# Fitting a nanobody to a threonine-rich face of pilin

A lone glutamate stands out among the threonines and alanines of this site, which lies mostly on the strands of a pilin from Gammaproteobacteria. The binder is a 125-residue nanobody. All structures and effects on binding described here come from computational prediction, not from experiments.

Target sequence: MAKSQVSRAVSESGSLKTVIEDCLNNGKTTVGEAAGECAIGATGSNILDGAAQSGETLAAGTGVPQVTLANTGAATIVATFGNSASTALKSTPTTVTWTRTTDGTWTCESTAAEKYNSSACPAA

Starting nanobody: QVQLQESGGGLVQAGGSLRLSCAASGRTSKLKAMGWFRQAPGKEREFVATINLVIDVTYYTDSVKGRFTISRDNAKNTVYLQMNSLKPDDTAVYYCAAATIMYPTYRPPEDYDYWGQGTQVTVSS

In silico complex, binder last:
């Protein structure tokens, strides 16, 4: 259960890389729904916590990864386990984080126990 | 483990400025956030400012926006709080805090893993 949920969180949060790349290519460095802001459009996940950042309506019992953009082109995507996630992922605060460098390289790390992590998103 | 040491507190008149420093030592490579909290006599510890150490995005509580600036030394894990236009209401013990987990935006105190001993800031009228 926990291992498959970590894999889901990596995939769900990683899917946001594309919208972030598009936003940064258009000079949008603030997350939001106003003109000139980056609308993330994330779909709610029943294994994550997190409020909508750009006006999305989320189903009850779901959350979205949290995106932060810097005017340097750096960015982070932080997926925090919650809602229906395994107790193994919620008994201590647990996150999957994607980080974009100013050079455009993405890396992933996870604070989950190593046995639940994939090589693509190693222990932090 | 990580050790945090604050410096730069003191007595200042209203309208004045102080710069607080927090030096992190030990296993600092896993730190993802550092920030400042403060506690006035008879009040709960409250969030002041935080900096995301990965991408340098900052957050501030509303009462200090435009007056306080958090920054860091790129070569060292030292975080600064430049406090301008100080008011008597800013009088408090200021605590440096650090976290190894990246949470969205700023966090309540229980989400921080390491704390300094605090430095007193007193603003006289």
């Amino acid at each position: 259960m926990a291992k498959s949920q970590v894999s889901r969180a990596v995939s769900e949060s990683g899917s946001l890389k594309t919208v972030i790349e598009d936003c940064l290519n258009n000079g949008k460095t603030t997350v939001g729904e106003a003109a000139g802001e980056c609308a993330i459009g994330a779909t709610g996940s029943n294994i994550l916590d997190g409020a909508a950042q750009s006006g999305e309506t989320l189903a009850a019992g779901t959350g979205v990864p949290q995106v932060t953009l810097a005017n340097t082109g750096a960015a982070t995507i932080v997926a925090t386990f919650g809602n229906s996630a395994s107790t193994a992922l919620k008994s201590t605060p647990t996150t999957v984080t994607w980080t974009r460098t100013t050079d455009g390289t993405w890396t992933c790390e996870s604070t989950a126990a190593e046995k639940y992590n994939s090589s693509a998103c190693p222990a932090a | 483990q990580v050790q945090l040491q604050e410096s730069g507190g003191g007595l200042v008149q209203a309208g004045g400025s102080l710069r607080l420093s927090c030096a992190a030592s030990g296993r600092t490579s896993k730190l993802k956030a550092m920030g400042w909290f403060r506690q006035a006599p008879g009040k709960e510890r409250e969030f002041v400012a935080t900096i995301n150490l990965v991408i340098d995005v900052t957050y501030y509580t509303d009462s200090v926006k435009g007056r306080f600036t958090i920054s860091r030394d790129n070569a060292k894990n030292t975080v600064y709080l430049q406090m301008n236009s100080l008011k008597p209401d800013d009088t408090a013990v200021y605590y440096c805090a650090a976290a190894t987990i990246m949470y969205p935006t700023y966090r309540p105190p229980e989400d921080y893993d390491y704390w300094g001993q605090g430095t007193q800031v007193t603003v006289s009228s």

Numbering runs sequentially along each chain, not by an antibody scheme. Each design is built on, and compared with, the best so far, called the template.

In the starting model, Lys32 in CDR1 forms a salt bridge with the pilin's glutamate, Glu109. In CDR2, Ile55 rests on pilin Thr68, Ala74, Ala75 and Thr76, and Val57 on pilin Thr68 and Ala70. CDR3 sets Ile101 against pilin Pro93 and Thr95, Met102 against Val78, and Pro104 against Gln66.

## The salt bridge and the middle of CDR3

K32S+Y103T+P104S underperforms in silico. Serine cannot replace Lys32's charge pairing with pilin Glu109, Pro104 gives up the ring lying on pilin Gln66, and Tyr103, which only grazes pilin Thr80, shrinks. No reliable pose emerges. The lost charge is a plausible cause, but the three substitutions cannot be separated.

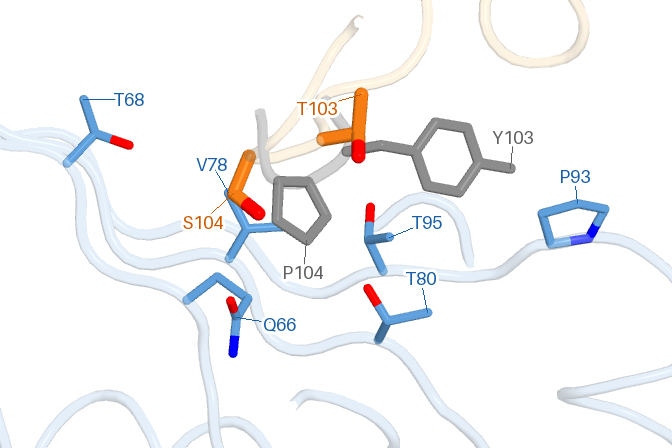
Y103T+P104S near pilin Gln66, Val78 and Thr80, with old side chains gray, new ones orange and target residues blue. These views use one predicted model apiece and draw its polar contacts as dashes; the text goes by what most predictions agree on, which may be fewer bonds.

Y103F alone is predicted to be tolerated, with no real gain, so the template stays. Without the hydroxyl, the faint contact with pilin Thr80 disappears, while binder Met102 picks up pilin Thr97. The hydroxyl appears to contribute little.

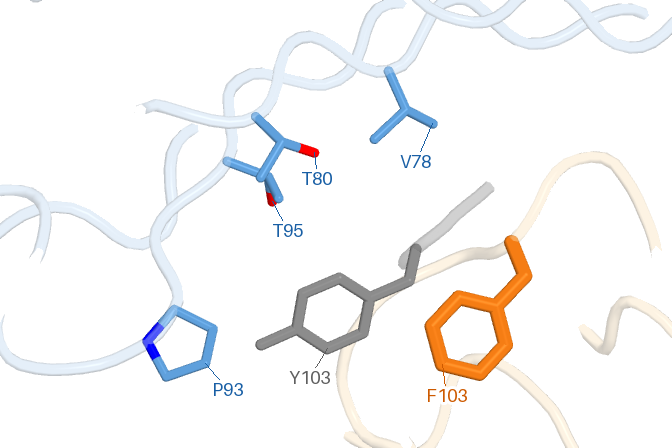
Y103F beside pilin Val78, Thr80, Pro93 and Thr95.

## CDR2 and the alanine patch

V57W gives a poorer predicted binder. Valine fits against pilin Thr68 and Ala70, whereas tryptophan leaves the nanobody's placement uncertain. The indole is probably too bulky for such a close approach.

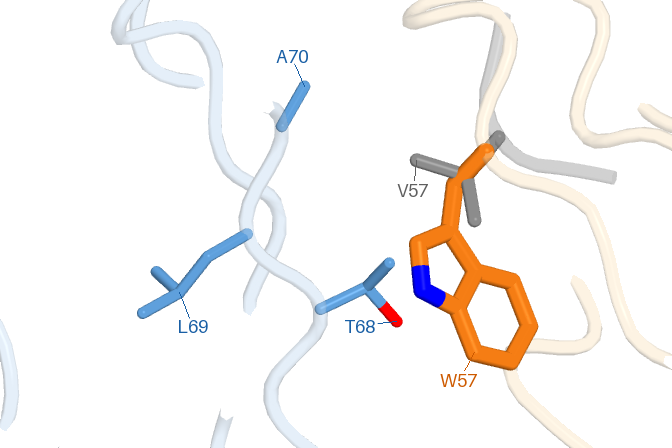
V57W next to pilin Thr68, Leu69 and Ala70.

V57L is also inferior by the score. Leucine keeps the hydrophobic character, yet no dependable fit on pilin Thr68 and Ala70 survives. Shape seems to matter here, since valine is shorter and branches right beside the backbone.

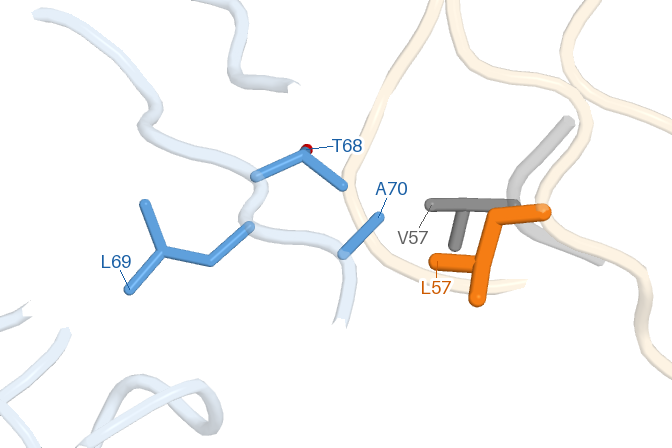
V57L next to pilin Thr68, Leu69 and Ala70.

I55V+P104G comes out about level with the template and is not kept. Binder Val55 holds pilin Ala74 and Ala75 but lets go of Thr68 and Thr76, and binder Gly104 merely brushes pilin Gln66. Apparently neither isoleucine's extra carbon nor the proline ring is essential.

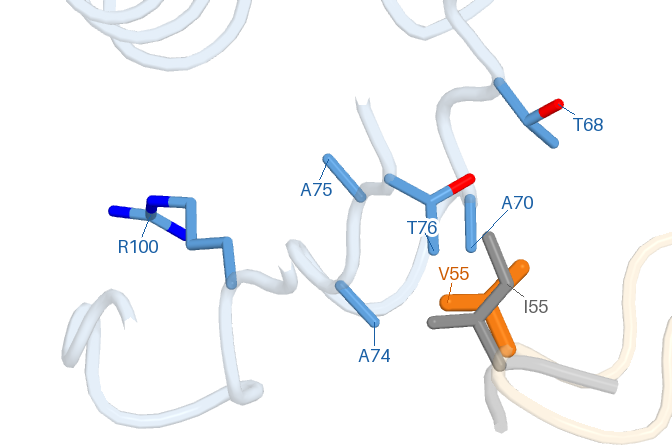
I55V among pilin Thr68, Ala74, Ala75 and Thr76.

I55K+P104L is predicted to be damaging. Lysine brings a charge to the patch around pilin Ala74 and Ala75, leucine replaces the compact proline at pilin Gln66, and the pose becomes unreliable. Burying an unpaired charge could explain it, though leucine may contribute.

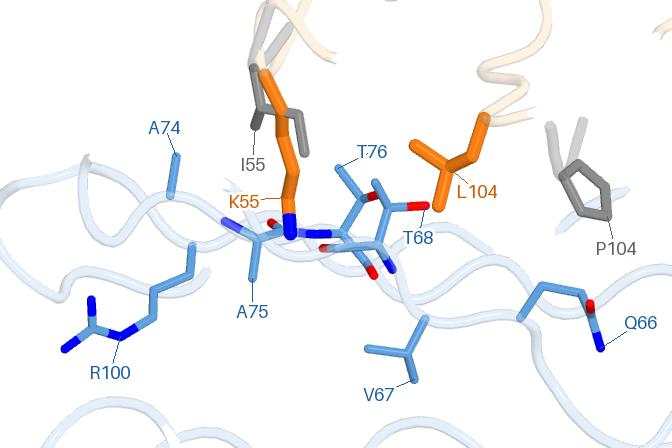
I55K+P104L laid onto the template's pose, near pilin Gln66, Ala74 and Ala75.

N52K+I55A underperforms the template. Binder Asn52, in marginal contact with pilin Thr76, becomes long and charged, while alanine removes most of the side chain covering the alanine patch. Either change might account for the lack of a convincing complex.

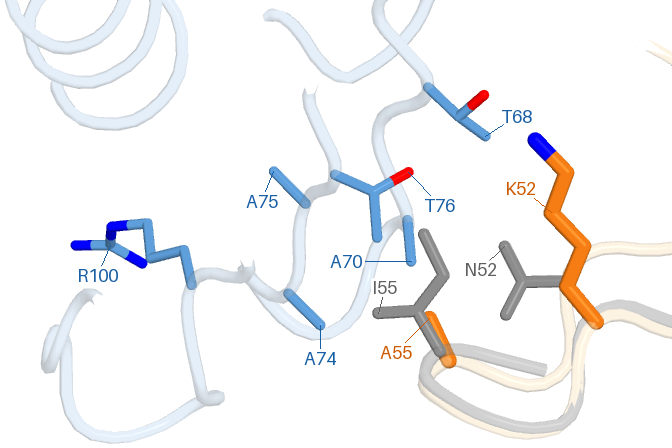
N52K+I55A superimposed on the template's pose, by pilin Ala74, Ala75 and Thr76.

I55P+Y59S+Y103S is a poorer predicted binder, with no settled pose. Binder Tyr59 and Tyr103 only skim pilin Thr68 and Thr80, respectively, so suspicion falls on the proline, which removes Ile55's packing and may distort CDR2. This design does not isolate it.

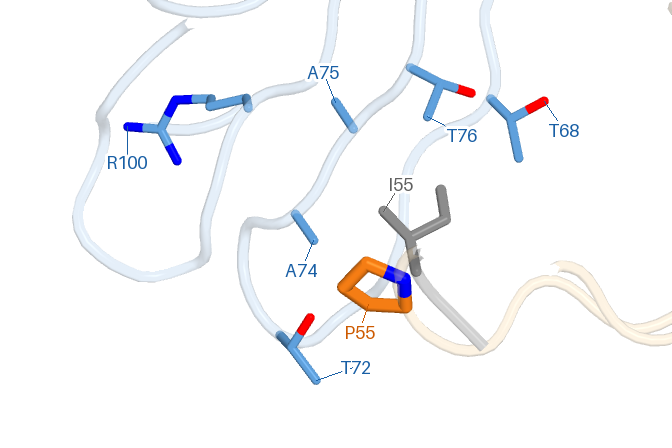
I55P placed on the template's pose, near pilin Thr68, Ala74, Ala75 and Thr76.

## Along CDR3

R107Y outperforms in silico and becomes the template. Neither arginine nor tyrosine at this CDR3 position makes a lasting contact with the pilin, so the contacts do not explain the gain.

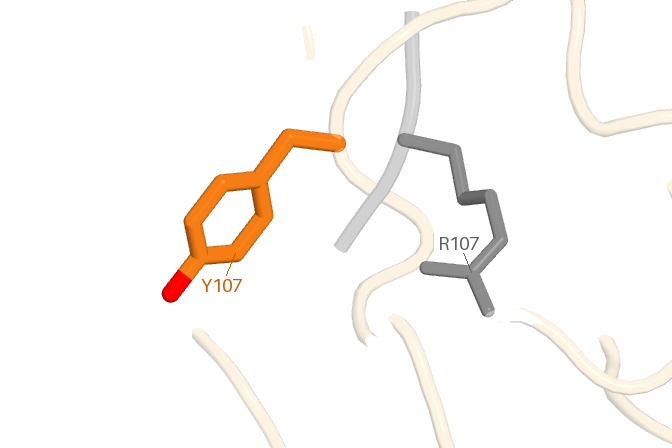
R107Y with the old binder laid onto the new pose and no pilin residue close enough to draw.

I101A+M102H is predicted to be advantageous and is carried forward. In the template, Ile101 now only grazes pilin Thr95, and Met102 lies on pilin Thr76 and Thr97. Afterwards, Ala101 lightly touches pilin Thr111, while His102 sits against pilin Thr97 and Glu109 and hydrogen-bonds to the glutamate. A polar ring plausibly suits this spot better than methionine, although alanine may share the credit. The gain comes despite a lost hydrogen bond from binder Lys30 to the backbone of pilin Ala124.

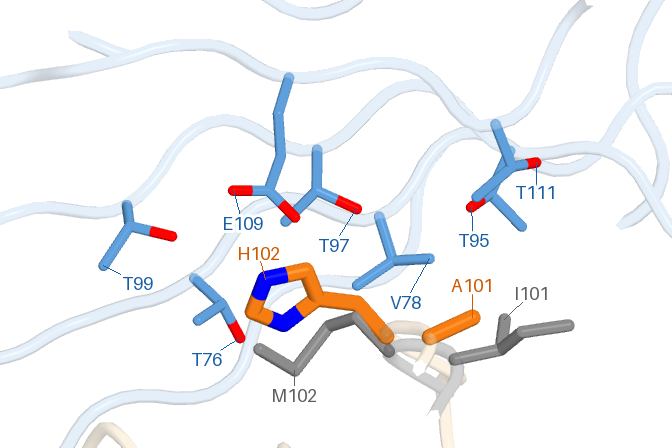
I101A+M102H with pilin Thr95, Thr97, Glu109 and Thr111.

## The three loops across the strands

K30R+V54T+I55E is far inferior by the score. Binder Lys30 and Val54 have only glancing contacts, with pilin Ala124 and Thr99, whereas Ile55 covers the alanine patch. The model finds no trustworthy pose, perhaps because a carboxylate sheds water there with little compensation.

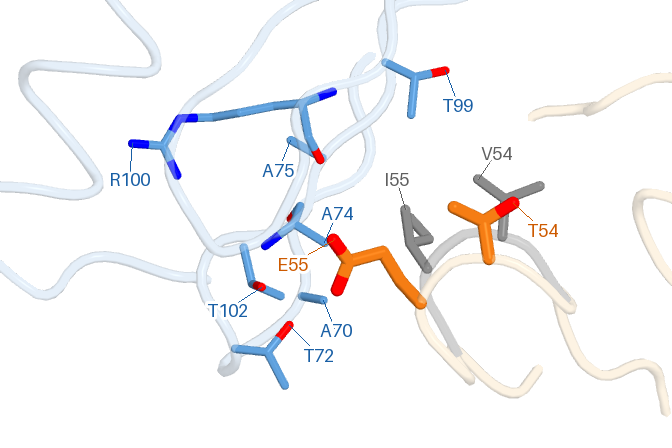
V54T+I55E laid onto the template's pose, near pilin Ala74, Ala75 and Thr99.

K32L+P104E is predicted to be severely damaging. Leucine cancels the salt bridge to pilin Glu109, and glutamate replaces a proline now resting on pilin Gln66 and Val78. Removing a paired charge and adding one beside a hydrophobic residue could both explain the unresolved pose.

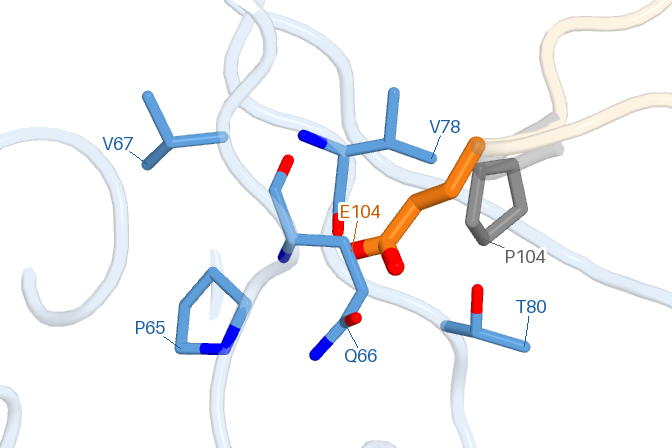
P104E superimposed on the template's pose, by pilin Gln66 and Val78.

H102P+Y103R+D111S underperforms in silico. The nanobody shifts: its Pro102 lies on pilin Thr76, Val78 and Thr97, without histidine's hydrogen bond to Glu109. Binder position 103 trades faint contacts with pilin Val78 and Pro93 for one with Thr68, and position 111 stays unengaged. Binder Asn52 gains a hydrogen bond to pilin Thr76, and Val54 settles on pilin Thr76 and Thr99. These additions seemingly fail to offset what is lost.

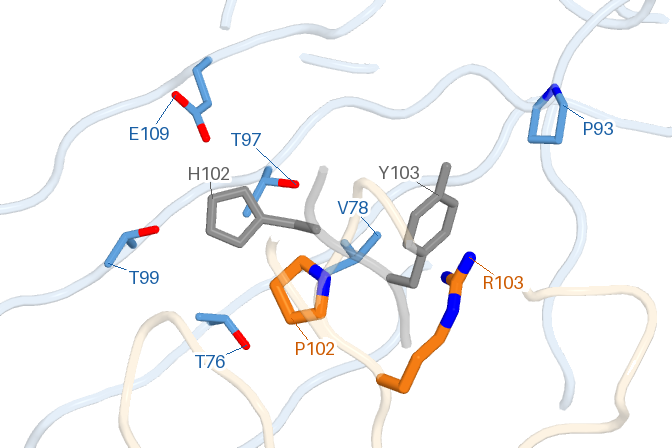
H102P+Y103R with pilin Thr76, Val78, Thr97 and Glu109.

V57T+H102Q+Y103D is a much poorer predicted binder and cannot be placed reliably. Threonine puts a hydroxyl into valine's contact with pilin Thr68 and Ala70, glutamine removes the ring lying on pilin Thr97 and Glu109, and aspartate adds charge near pilin Val78 and Pro93. Each plausibly erodes packing.

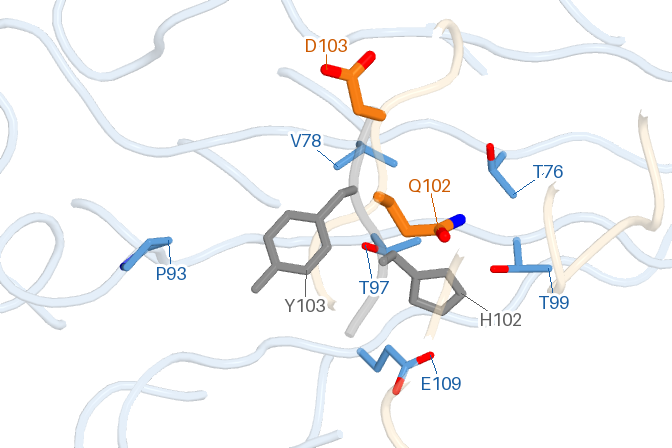
H102Q+Y103D near pilin Val78, Pro93, Thr97 and Glu109.

I55H+H102N+Y103L underperforms by a wide margin. Histidine brings a polar ring to the alanine patch, asparagine may be too short to reach pilin Glu109 as His102 does, and leucine replaces a tyrosine that hardly meets the target. Without a credible pose, blame remains uncertain.

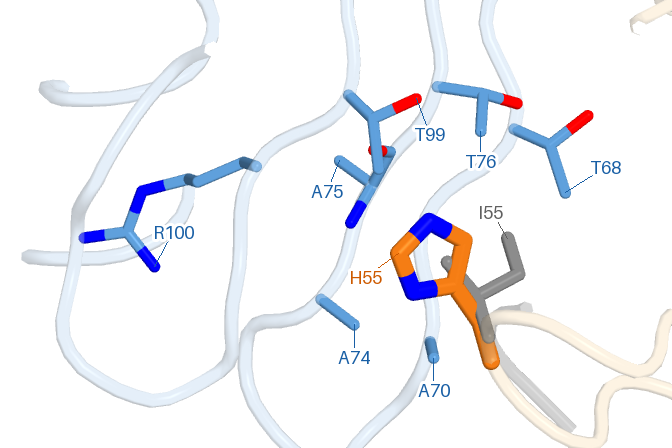
I55H placed on the template's pose, among pilin Thr68, Ala74, Ala75 and Thr76.

## Around pilin Glu109 and the neighbouring strands

K32T+V54S+P104T is predicted to be strongly damaging. Small hydroxyl side chains replace the lysine paired with pilin Glu109, the valine near Thr99 and the proline on Gln66 and Val78. No clear pose remains, and the missing salt bridge is again a likely contributor.

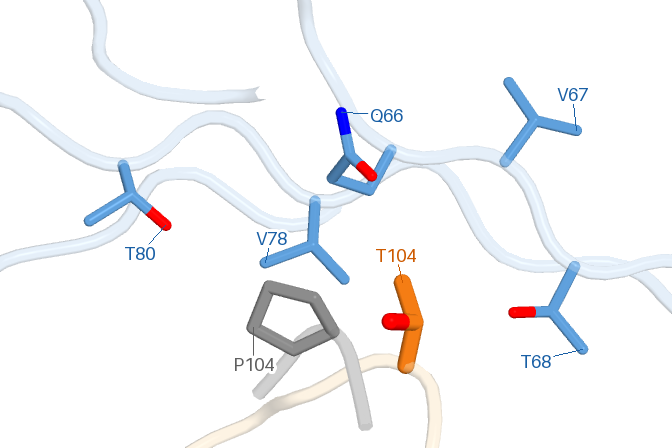
P104T beside pilin Gln66, Thr68 and Val78.

K32R+V54R+D111Y is far superior by the score and becomes the template. Binder Arg32 keeps the salt bridge to pilin Glu109, and Arg54 lies against pilin Thr99, which valine scarcely reached. In CDR3, Tyr111 meets pilin Pro93, where aspartate had no consistent contact. Binder His102 stops packing against pilin Glu109. The larger side chains appear to widen the interface, and aromatic rings generally pair well with proline, but no single substitution can claim the gain.

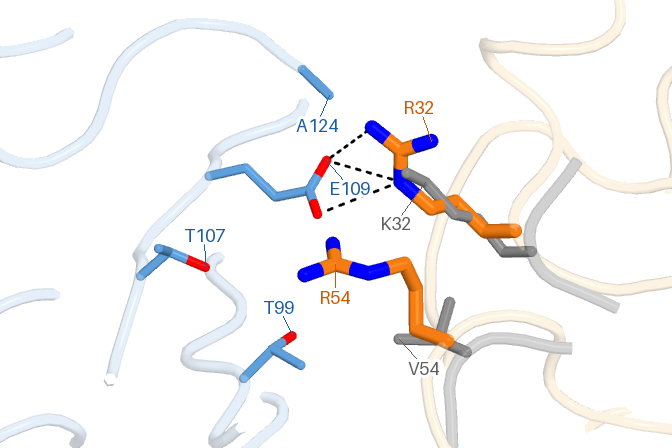
K32R+V54R with pilin Thr99, Thr107, Glu109 and Ala124.

R32N+I55E gives a far poorer predicted binder. Neutral asparagine cannot keep the salt bridge to pilin Glu109, and glutamate puts charge where isoleucine covered the alanine patch. The pose is no longer dependable, probably because two central contacts are disturbed together.

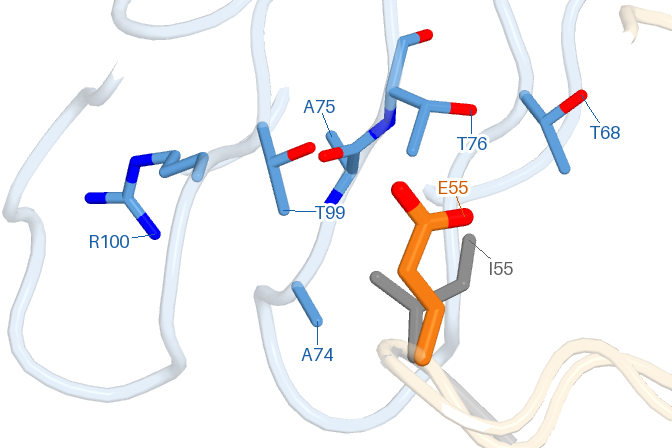
I55E laid onto the template's pose, near pilin Thr68, Ala74, Ala75 and Thr76.

## What this pilin face wants

The best design carries K32R+V54R+I101A+M102H+R107Y+D111Y. It far outperforms the starting nanobody in silico, and its interface is predicted with confidence.

Final nanobody: QVQLQESGGGLVQAGGSLRLSCAASGRTSKLRAMGWFRQAPGKEREFVATINLRIDVTYYTDSVKGRFTISRDNAKNTVYLQMNSLKPDDTAVYYCAAATAHYPTYYPPEYYDYWGQGTQVTVSS

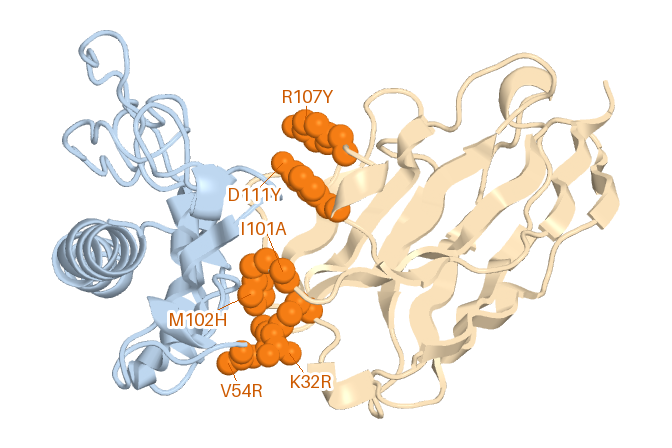
The whole final complex, with the pilin pale blue, the nanobody pale orange and side chains that differ from the start as orange spheres.

The predictions favor a positive side chain at binder position 32, facing pilin Glu109, and compact, beta-branched hydrophobic residues in CDR2: isoleucine or valine at 55 over pilin Ala74 and Ala75, and valine at 57 on pilin Thr68 and Ala70.

Around that core, the favored design places His102 on pilin Thr97, with a backbone hydrogen bond to Thr95. Its long Arg54 reaches pilin Thr99 and its aromatic Tyr111 covers pilin Pro93, though all three arrive alongside other substitutions. Binder Tyr103 and Pro104 rest on pilin Thr95 and Gln66, and Lys30 hydrogen-bonds to the backbone of pilin Ala124. Binder Tyr107 is favored without any steady contact.

The clearest thing to avoid is a larger residue at binder position 57. On the evidence of combined substitutions, the predictions also disfavor a neutral residue at 32, and charged residues, histidine, alanine or proline at 55.